Interviewer: What is the target, and where does the antibody sit?

Designer: It is a winged helix-turn-helix domain-containing protein from Bacteroidales. The antibody Fv covers a tyrosine-rich loop and neighbouring helices and strands. All structures and binding effects here come from calculation rather than experiment.

Interviewer: The target sequence is: MNKYEIEKNAGLIWNLLNTRYYWSYTELRTESHLSDMELGAAIGWLAHEDKIEIDMGNETSVQRFHYLC

The starting Fv is: VH: QVQLVQSGAEVKKPGSSVKVSCEASGVTFGDFVISWVRQAPGQGLEWMGGILPIYDRINYAQKFQGRVTITADGLTSTVYMELSRLRSEDTAVYFCARADLSGDEITYAMDIWGQGTMVTVSA VL: DIQMTQSPSSLSASVGDRVTITCRASQSISSYLNWYQQKPGKAPSLLIFSASSLQSGVPSRFSGSGSGTDFTLTISSLQPEDFATYYCQQDLIIPWTFGQGTKVEIK

Backbone model:
Amino acid sequence: MNKYEIEKNAGLIWNLLNTRYYWSYTELRTESHLSDMELGAAIGWLAHEDKIEIDMGNETSVQRFHYLC
Amino acid sequence: QVQLVQSGAEVKKPGSSVKVSCEASGVTFGDFVISWVRQAPGQGLEWMGGILPIYDRINYAQKFQGRVTITADGLTSTVYMELSRLRSEDTAVYFCARADLSGDEITYAMDIWGQGTMVTVSA
Amino acid sequence: DIQMTQSPSSLSASVGDRVTITCRASQSISSYLNWYQQKPGKAPSLLIFSASSLQSGVPSRFSGSGSGTDFTLTISSLQPEDFATYYCQQDLIIPWTFGQGTKVEIK
């Protein structure tokens, strides 16, 4: 998995993030059809670029992903 | 129990604006989206837009982009919807509705609805 | 936008009948499909979320099934209070969109 593929997958994930307010990890994996490795790299790319926020899960809620404008 | 209480019915002239309020009684804003859904007489339901107030994150249906403005006041736990340049086809009941995003699974199903606000646009 | 098409637009039925309403999405929405009931002069109320999950307080005679593009709401034994209009709604992609509604009337 090269840098170009990671960037392409990050674009896919960012486009999904735009269609709702929150996404769970499971929802992103299901709707993107990415493997865990591919999705993790794409999320890391977006987080490094300050394009997403990650709300960590707790006892009563799952981890949430949402885009930053 | 959370209730959404809307402002009263309005009669408006074409070309004017209307602003409808939706107060979330008994609760401060949490992890939920407040949506606006309208229903013309004898017609179905149409989503207009919604706000996630804790992040001030707003989305509009493209059909209403440029005419609808949704705002929130966290001090009063009230959401507002303003529709401008009214036409006769904007005559409808306007509902606010909540989707609770907390918990193990995220759903945007609207589990609490306001009572509706009739807006009549006539010359 | 995702178009939601319900069938039938209306139906007549008797108390005790099994009622089936279908909803078709213009593209796959996985299981991101909700069902609402609306009585005249009232706000809609949530019946089913995530295609098949029963909302708290909703009678078990209501059930939902389907995924992808084709979805079904079933009322196993129609009761007098079930005469209403029913709407499906997708919540995968903004804007959320509703079916046109199915009116269930007394035969």

How are residues named?

Designer: H: and L: mark the antibody's heavy and light chains, and target residues have no prefix. Numbering is sequential along each chain.

Interviewer: What comes of L:Leu92Phe with L:Ile94Leu, in CDR-L3?

Designer: This step is predicted to be beneficial and becomes the incumbent, the design later steps build on. The larger phenylalanine reaches Trp23 as well as Glu31, leucine preserves the contacts with Thr19, Arg20 and Tyr21, and L:Asp91 gains a salt bridge to Arg20. Aromatic packing plausibly helps, though either replacement could be responsible.

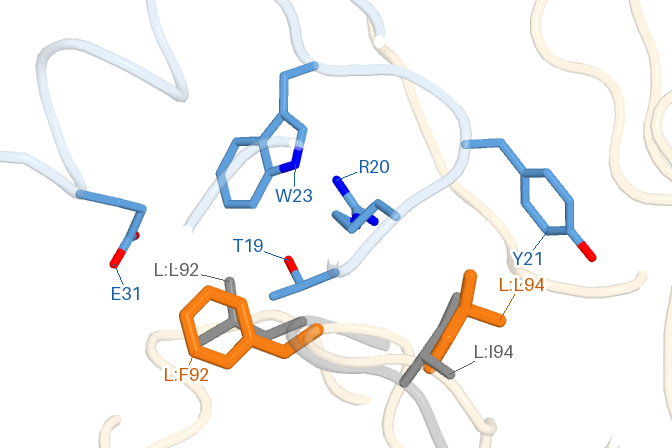
L:Leu92Phe and L:Ile94Leu near Thr19, Tyr21 and Trp23, with old side chains gray, new ones orange and target residues blue. Here and below, any dashes link polar atoms that lie close in one sampled model; only those that persist from model to model count as bonds in the text.

Interviewer: And H:Gly103Thr in CDR-H3, with L:Ile93Tyr?

Designer: The prediction is neutral, so neither is kept. Tyrosine adds packing against Trp23 and a hydrogen bond to Glu31, but L:Ser30 loses its own bond to Glu31, perhaps cancelling the gain. Threonine finds no lasting contact.

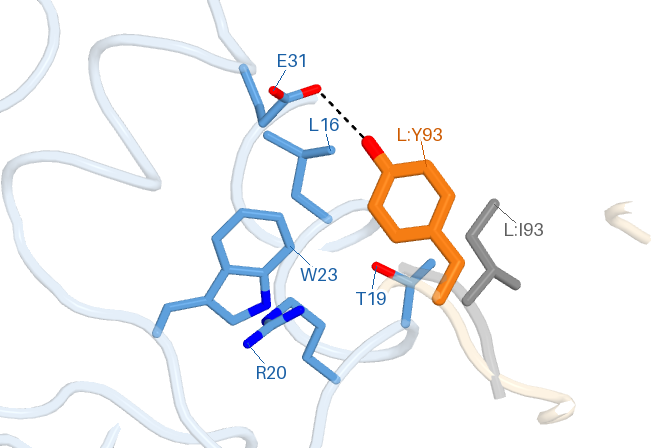
L:Ile93Tyr beside Thr19, Trp23 and Glu31.

Interviewer: What about H:Tyr55Arg and H:Arg57Leu, in CDR-H2?

Designer: They are predicted to be neutral, and the incumbent stays. The new arginine pairs with negatively charged Asp55, and leucine lies against Tyr21, His66 and Tyr67. In exchange, the old arginine's bond to the Tyr21 backbone goes, as does the salt bridge from H:Asp31 to Arg64.

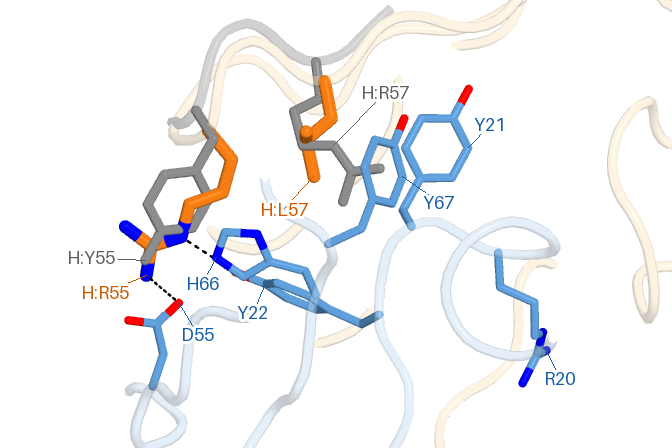
H:Tyr55Arg and H:Arg57Leu among Tyr21, Tyr22, Asp55 and His66.

Interviewer: Suppose H:Tyr55Arg comes with H:Asp104Pro.

Designer: That is predicted to be beneficial, and both carry forward. Arginine turns a hydrogen bond with Asp55 into a salt bridge and also bonds to Tyr22. Proline, like the aspartate, only grazes Thr60 and Val62, but it may stiffen CDR-H3, where H:Ile106 now reaches Val62.

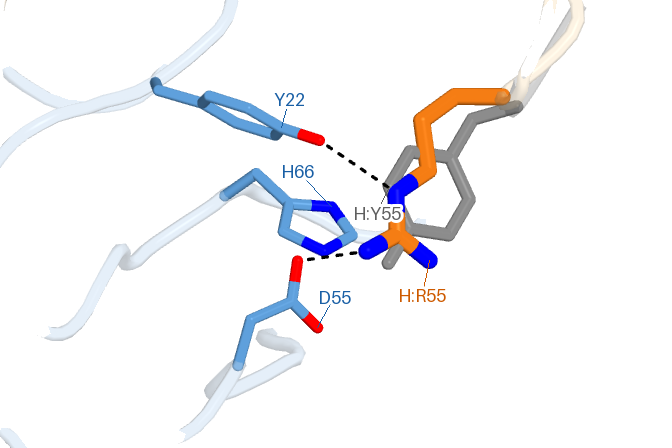
H:Tyr55Arg with Tyr22, Asp55 and His66.

Interviewer: How do H:Ile106Thr, L:Phe92Leu and L:Leu94Ile fare?

Designer: They are predicted to be strongly deleterious. H:Ile106 nestles among Tyr22, Trp23, Ser24, Val62 and Arg64, whereas the smaller, polar threonine hardly reaches the target. That loss probably matters, although the step also undoes both earlier light-chain replacements.

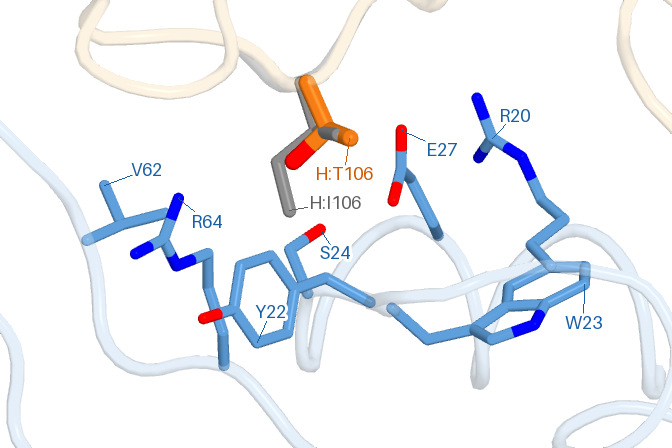
H:Ile106Thr amid Tyr22, Trp23, Val62 and Arg64.

Interviewer: And H:Gly50Asn, H:Arg57Asn and L:Tyr32Trp?

Designer: Strongly deleterious, by prediction. In the incumbent, both heavy-chain positions touch Tyr21, while L:Tyr32 in CDR-L1 hydrogen-bonds to Glu27. The variant cannot be placed reliably on the target, so its contacts offer no explanation.

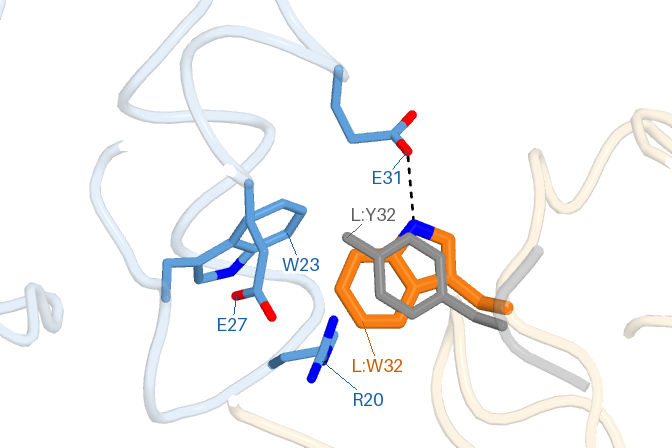
L:Tyr32Trp with Arg20, Glu27 and Glu31.

Interviewer: What happens with H:Thr107Ile and L:Trp96Tyr?

Designer: The pair is predicted to be deleterious. The CDR-L3 tryptophan rests against Arg20 and Tyr21, while tyrosine merely brushes Tyr21. Neither residue at H:107 holds a target contact, making the smaller ring the likelier cause.

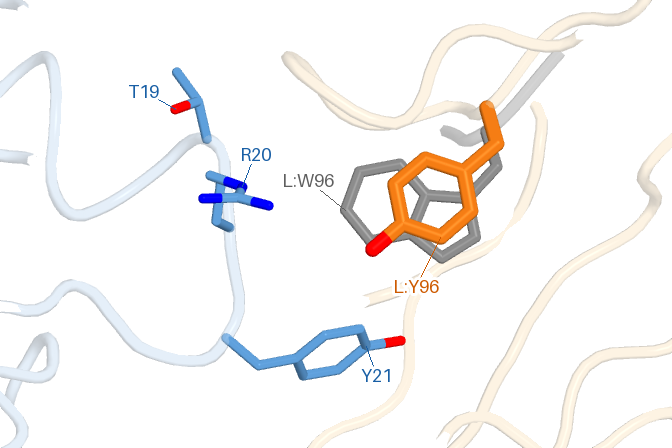
L:Trp96Tyr near Thr19, Arg20 and Tyr21.

Interviewer: And H:Asn59Lys with L:Tyr32Pro?

Designer: This is predicted to be neutral and is not adopted. Lysine, in CDR-H2, stays against Tyr21 and adds hydrogen bonds to Asn18. Proline gives up tyrosine's packing and its bond to Glu27, so gain and loss may balance.

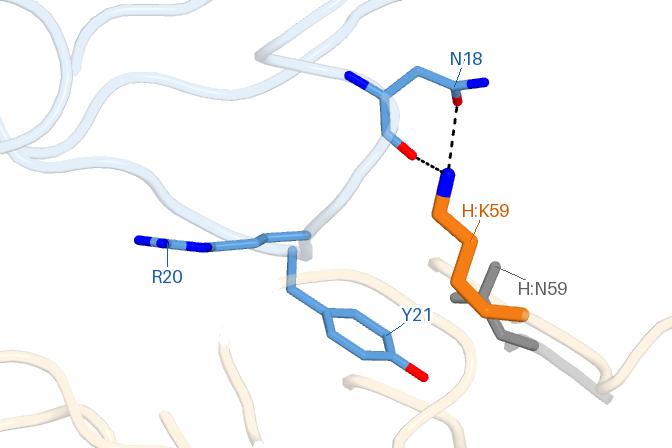
H:Asn59Lys beside Asn18, Arg20 and Tyr21.

Interviewer: What of the reversions H:Arg55Tyr and L:Leu94Ile?

Designer: Together they are predicted to be deleterious. Isoleucine keeps leucine's partners, but the Asp55 salt bridge becomes a hydrogen bond again, and H:Gly103 loses backbone bonds to Thr60 and Val62. Those polar losses may explain the decline.

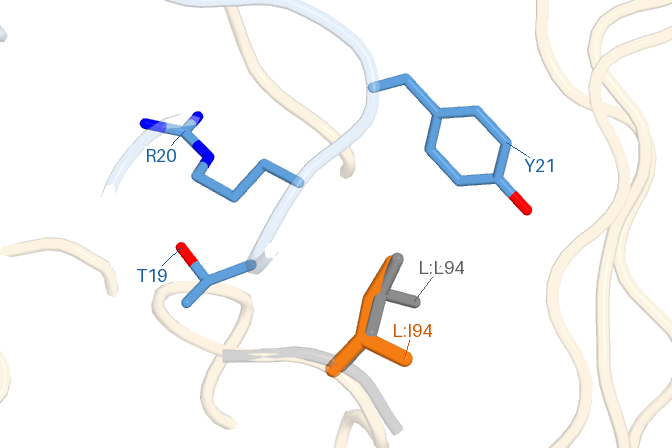
L:Leu94Ile alongside Thr19, Arg20 and Tyr21.

Interviewer: How about H:Asn59Gln with L:Phe92Trp?

Designer: The predicted effect is deleterious. Both larger residues keep their packing partners, yet L:Tyr32 loses Glu31 and L:Trp96 loses Arg20. Extra bulk may be displacing neighbours.

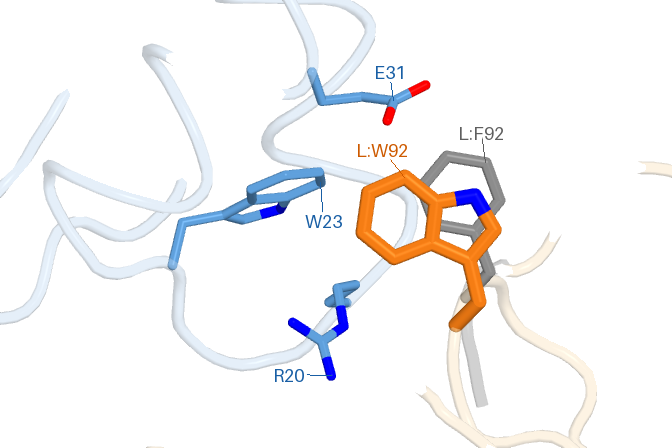
L:Phe92Trp near Arg20, Trp23 and Glu31.

Interviewer: And H:Arg55Tyr with L:Leu94Gln?

Designer: This is also predicted to be deleterious. Glutamine retains the backbone bond to Thr19 but not leucine's packing against Arg20 and Tyr21, suggesting that this spot suits a hydrophobic side chain. The Asp55 salt bridge disappears too, so the causes cannot be separated.

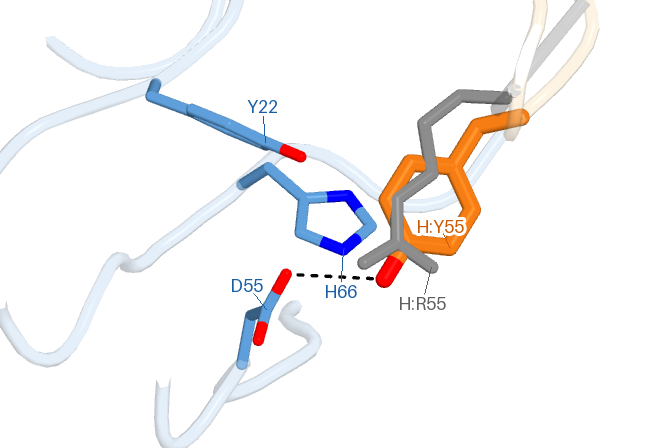
H:Arg55Tyr beside Tyr22, Asp55 and His66.

Interviewer: What do H:Gly50Lys, H:Arg55Phe and L:Ile93Leu do?

Designer: They are predicted to be strongly deleterious, and no trustworthy arrangement of the complex emerges. Lysine may not fit where glycine's backbone bonds to Tyr21, and phenylalanine has no charge to offer Asp55, but that is chemical inference alone.

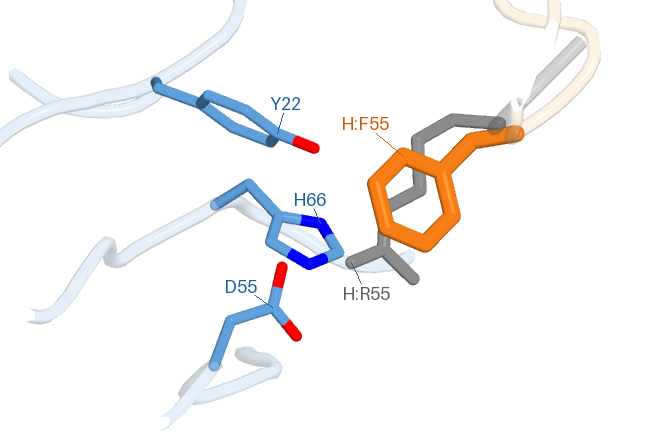
H:Arg55Phe, laid onto the earlier design's pose, with Tyr22, Asp55 and His66.

Interviewer: Consider H:Ile51Trp, H:Leu52Phe and H:Tyr108Arg.

Designer: That combination is predicted to be deleterious. Contacts at the two CDR-H2 positions are unchanged. In CDR-H3, arginine gains a salt bridge to Glu27, but gives up tyrosine's hold on Tyr21 and brings positive charge near Arg20. H:Asp31 also loses Tyr22 and Arg64. Repulsion and lost contacts may outweigh the gains.

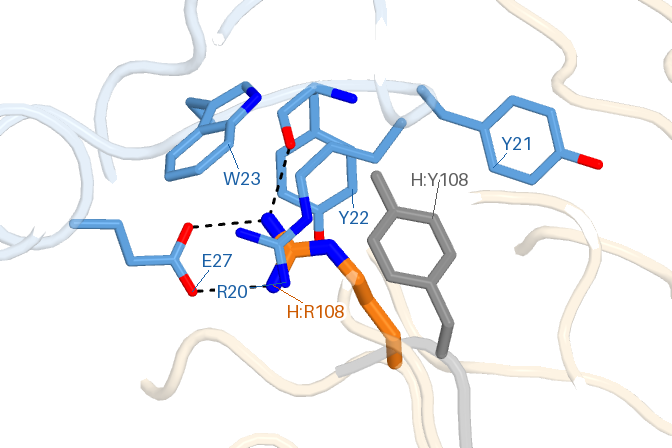
H:Tyr108Arg among Arg20, Tyr21, Tyr22 and Glu27.

Interviewer: And H:Val33Ile in CDR-H1, with L:Trp96Thr?

Designer: The prediction is deleterious. Isoleucine meets Tyr21 just as valine does, while threonine is apparently too short to reach Arg20 or Tyr21. This again suggests a need for tryptophan's broad ring.

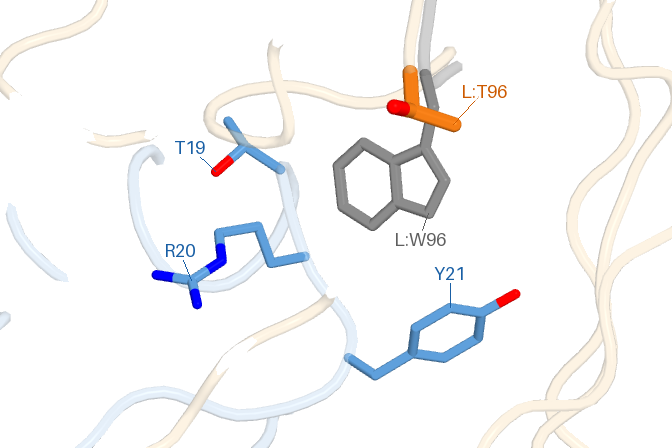
L:Trp96Thr with Thr19, Arg20 and Tyr21.

Interviewer: What about H:Gly50Asn with L:Ile93Leu?

Designer: It is predicted to be strongly deleterious. Leucine preserves the Thr19 contact. Asparagine touches and hydrogen-bonds to Tyr21, but H:Asn59 and L:Leu94 lose their packing on that residue. Along with the other H:Gly50 variants, this suggests that glycine leaves room Tyr21 needs.

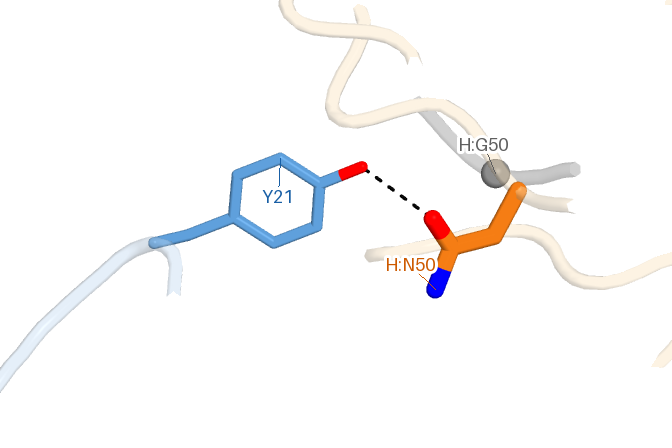
H:Gly50Asn beside Tyr21.

Interviewer: How do H:Asp31Asn, H:Leu101Pro and L:Tyr32Ile turn out?

Designer: They are predicted to be strongly deleterious. In CDR-H1, uncharged asparagine loses the Arg64 salt bridge and the Tyr22 contacts. Isoleucine lacks a hydroxyl for Glu27 and scarcely meets Arg20, while proline still rests on Tyr22. Losses on both chains probably add up.

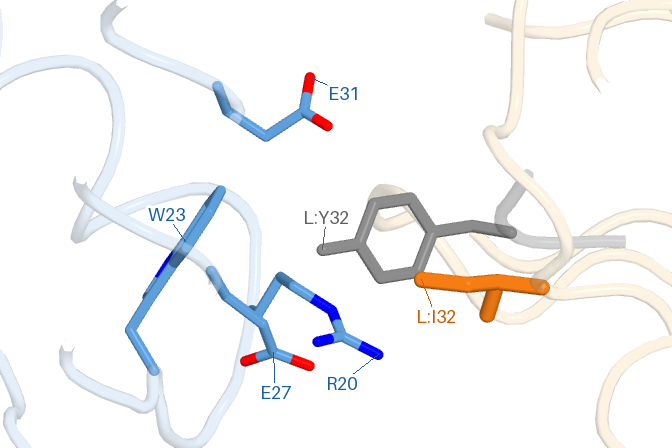
L:Tyr32Ile near Arg20, Glu27 and Glu31.

Interviewer: And H:Arg57Leu, H:Thr107Ile and L:Ile93Arg?

Designer: These are predicted to be beneficial, and all enter the incumbent. Leucine keeps Tyr21 and trades Tyr67 for His66, while H:107 still has no stable contact. The new arginine keeps Thr19 and forms a salt bridge with Glu31, despite lying near Arg20. That bridge may help, but no variant isolates it.

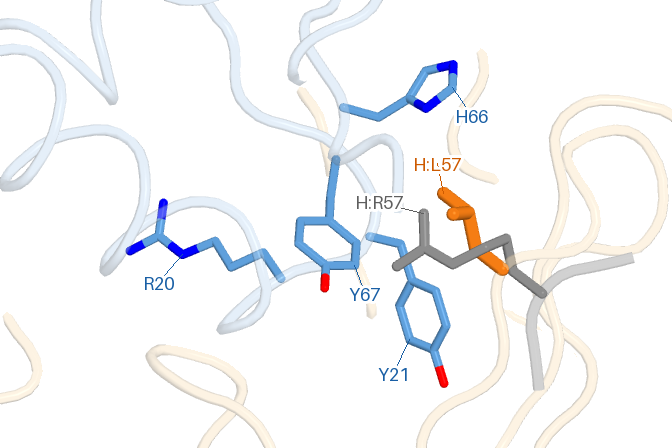
H:Arg57Leu among Tyr21, His66 and Tyr67.

Interviewer: What comes of H:Leu57Tyr with H:Ile106Arg?

Designer: The step is predicted to be strongly deleterious. Tyrosine stays against Tyr21 and bonds to the Leu17 backbone. Arginine pairs with Glu27 but abandons all of isoleucine's packing. As with threonine there, vacating that patch seems costly.

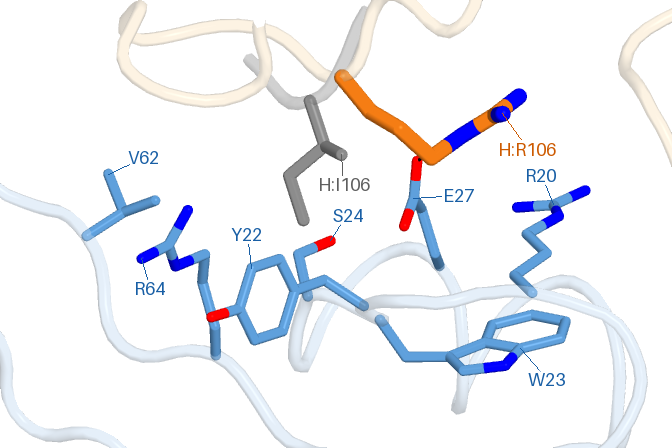
H:Ile106Arg with Tyr22, Trp23, Glu27 and Arg64.

Interviewer: Which design is best overall?

Designer: The incumbent carrying H:Tyr55Arg, H:Arg57Leu, H:Asp104Pro, H:Thr107Ile, L:Leu92Phe, L:Ile93Arg and L:Ile94Leu. It is predicted to be far better than the start, with a confidently modelled interface.

Its sequence is: VH: QVQLVQSGAEVKKPGSSVKVSCEASGVTFGDFVISWVRQAPGQGLEWMGGILPIRDLINYAQKFQGRVTITADGLTSTVYMELSRLRSEDTAVYFCARADLSGPEIIYAMDIWGQGTMVTVSA VL: DIQMTQSPSSLSASVGDRVTITCRASQSISSYLNWYQQKPGKAPSLLIFSASSLQSGVPSRFSGSGSGTDFTLTISSLQPEDFATYYCQQDFRLPWTFGQGTKVEIK

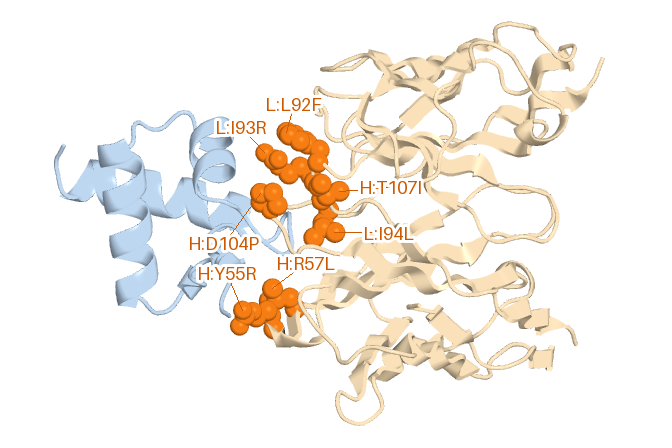
The whole final complex, with the target pale blue, the binder pale orange and changed side chains as orange spheres.

Interviewer: So what does this target want from a binder?

Designer: The predictions favor close packing around the loop from Thr19 to Ser24: glycine at H:50 to leave room for Tyr21, isoleucine at H:106, tyrosine at H:108, phenylalanine at L:92, leucine at L:94 and tryptophan at L:96. Around that core they favor complementary charges, with H:Asp31 facing Arg64, H:Arg55 facing Asp55 and L:Arg93 facing Glu31.

They disfavor added bulk at H:50, smaller residues at L:96, polar residues at H:106 and salt bridges gained at the expense of core packing. Because the replacements come in groups, each preference is an inference, firmest where several variants agree.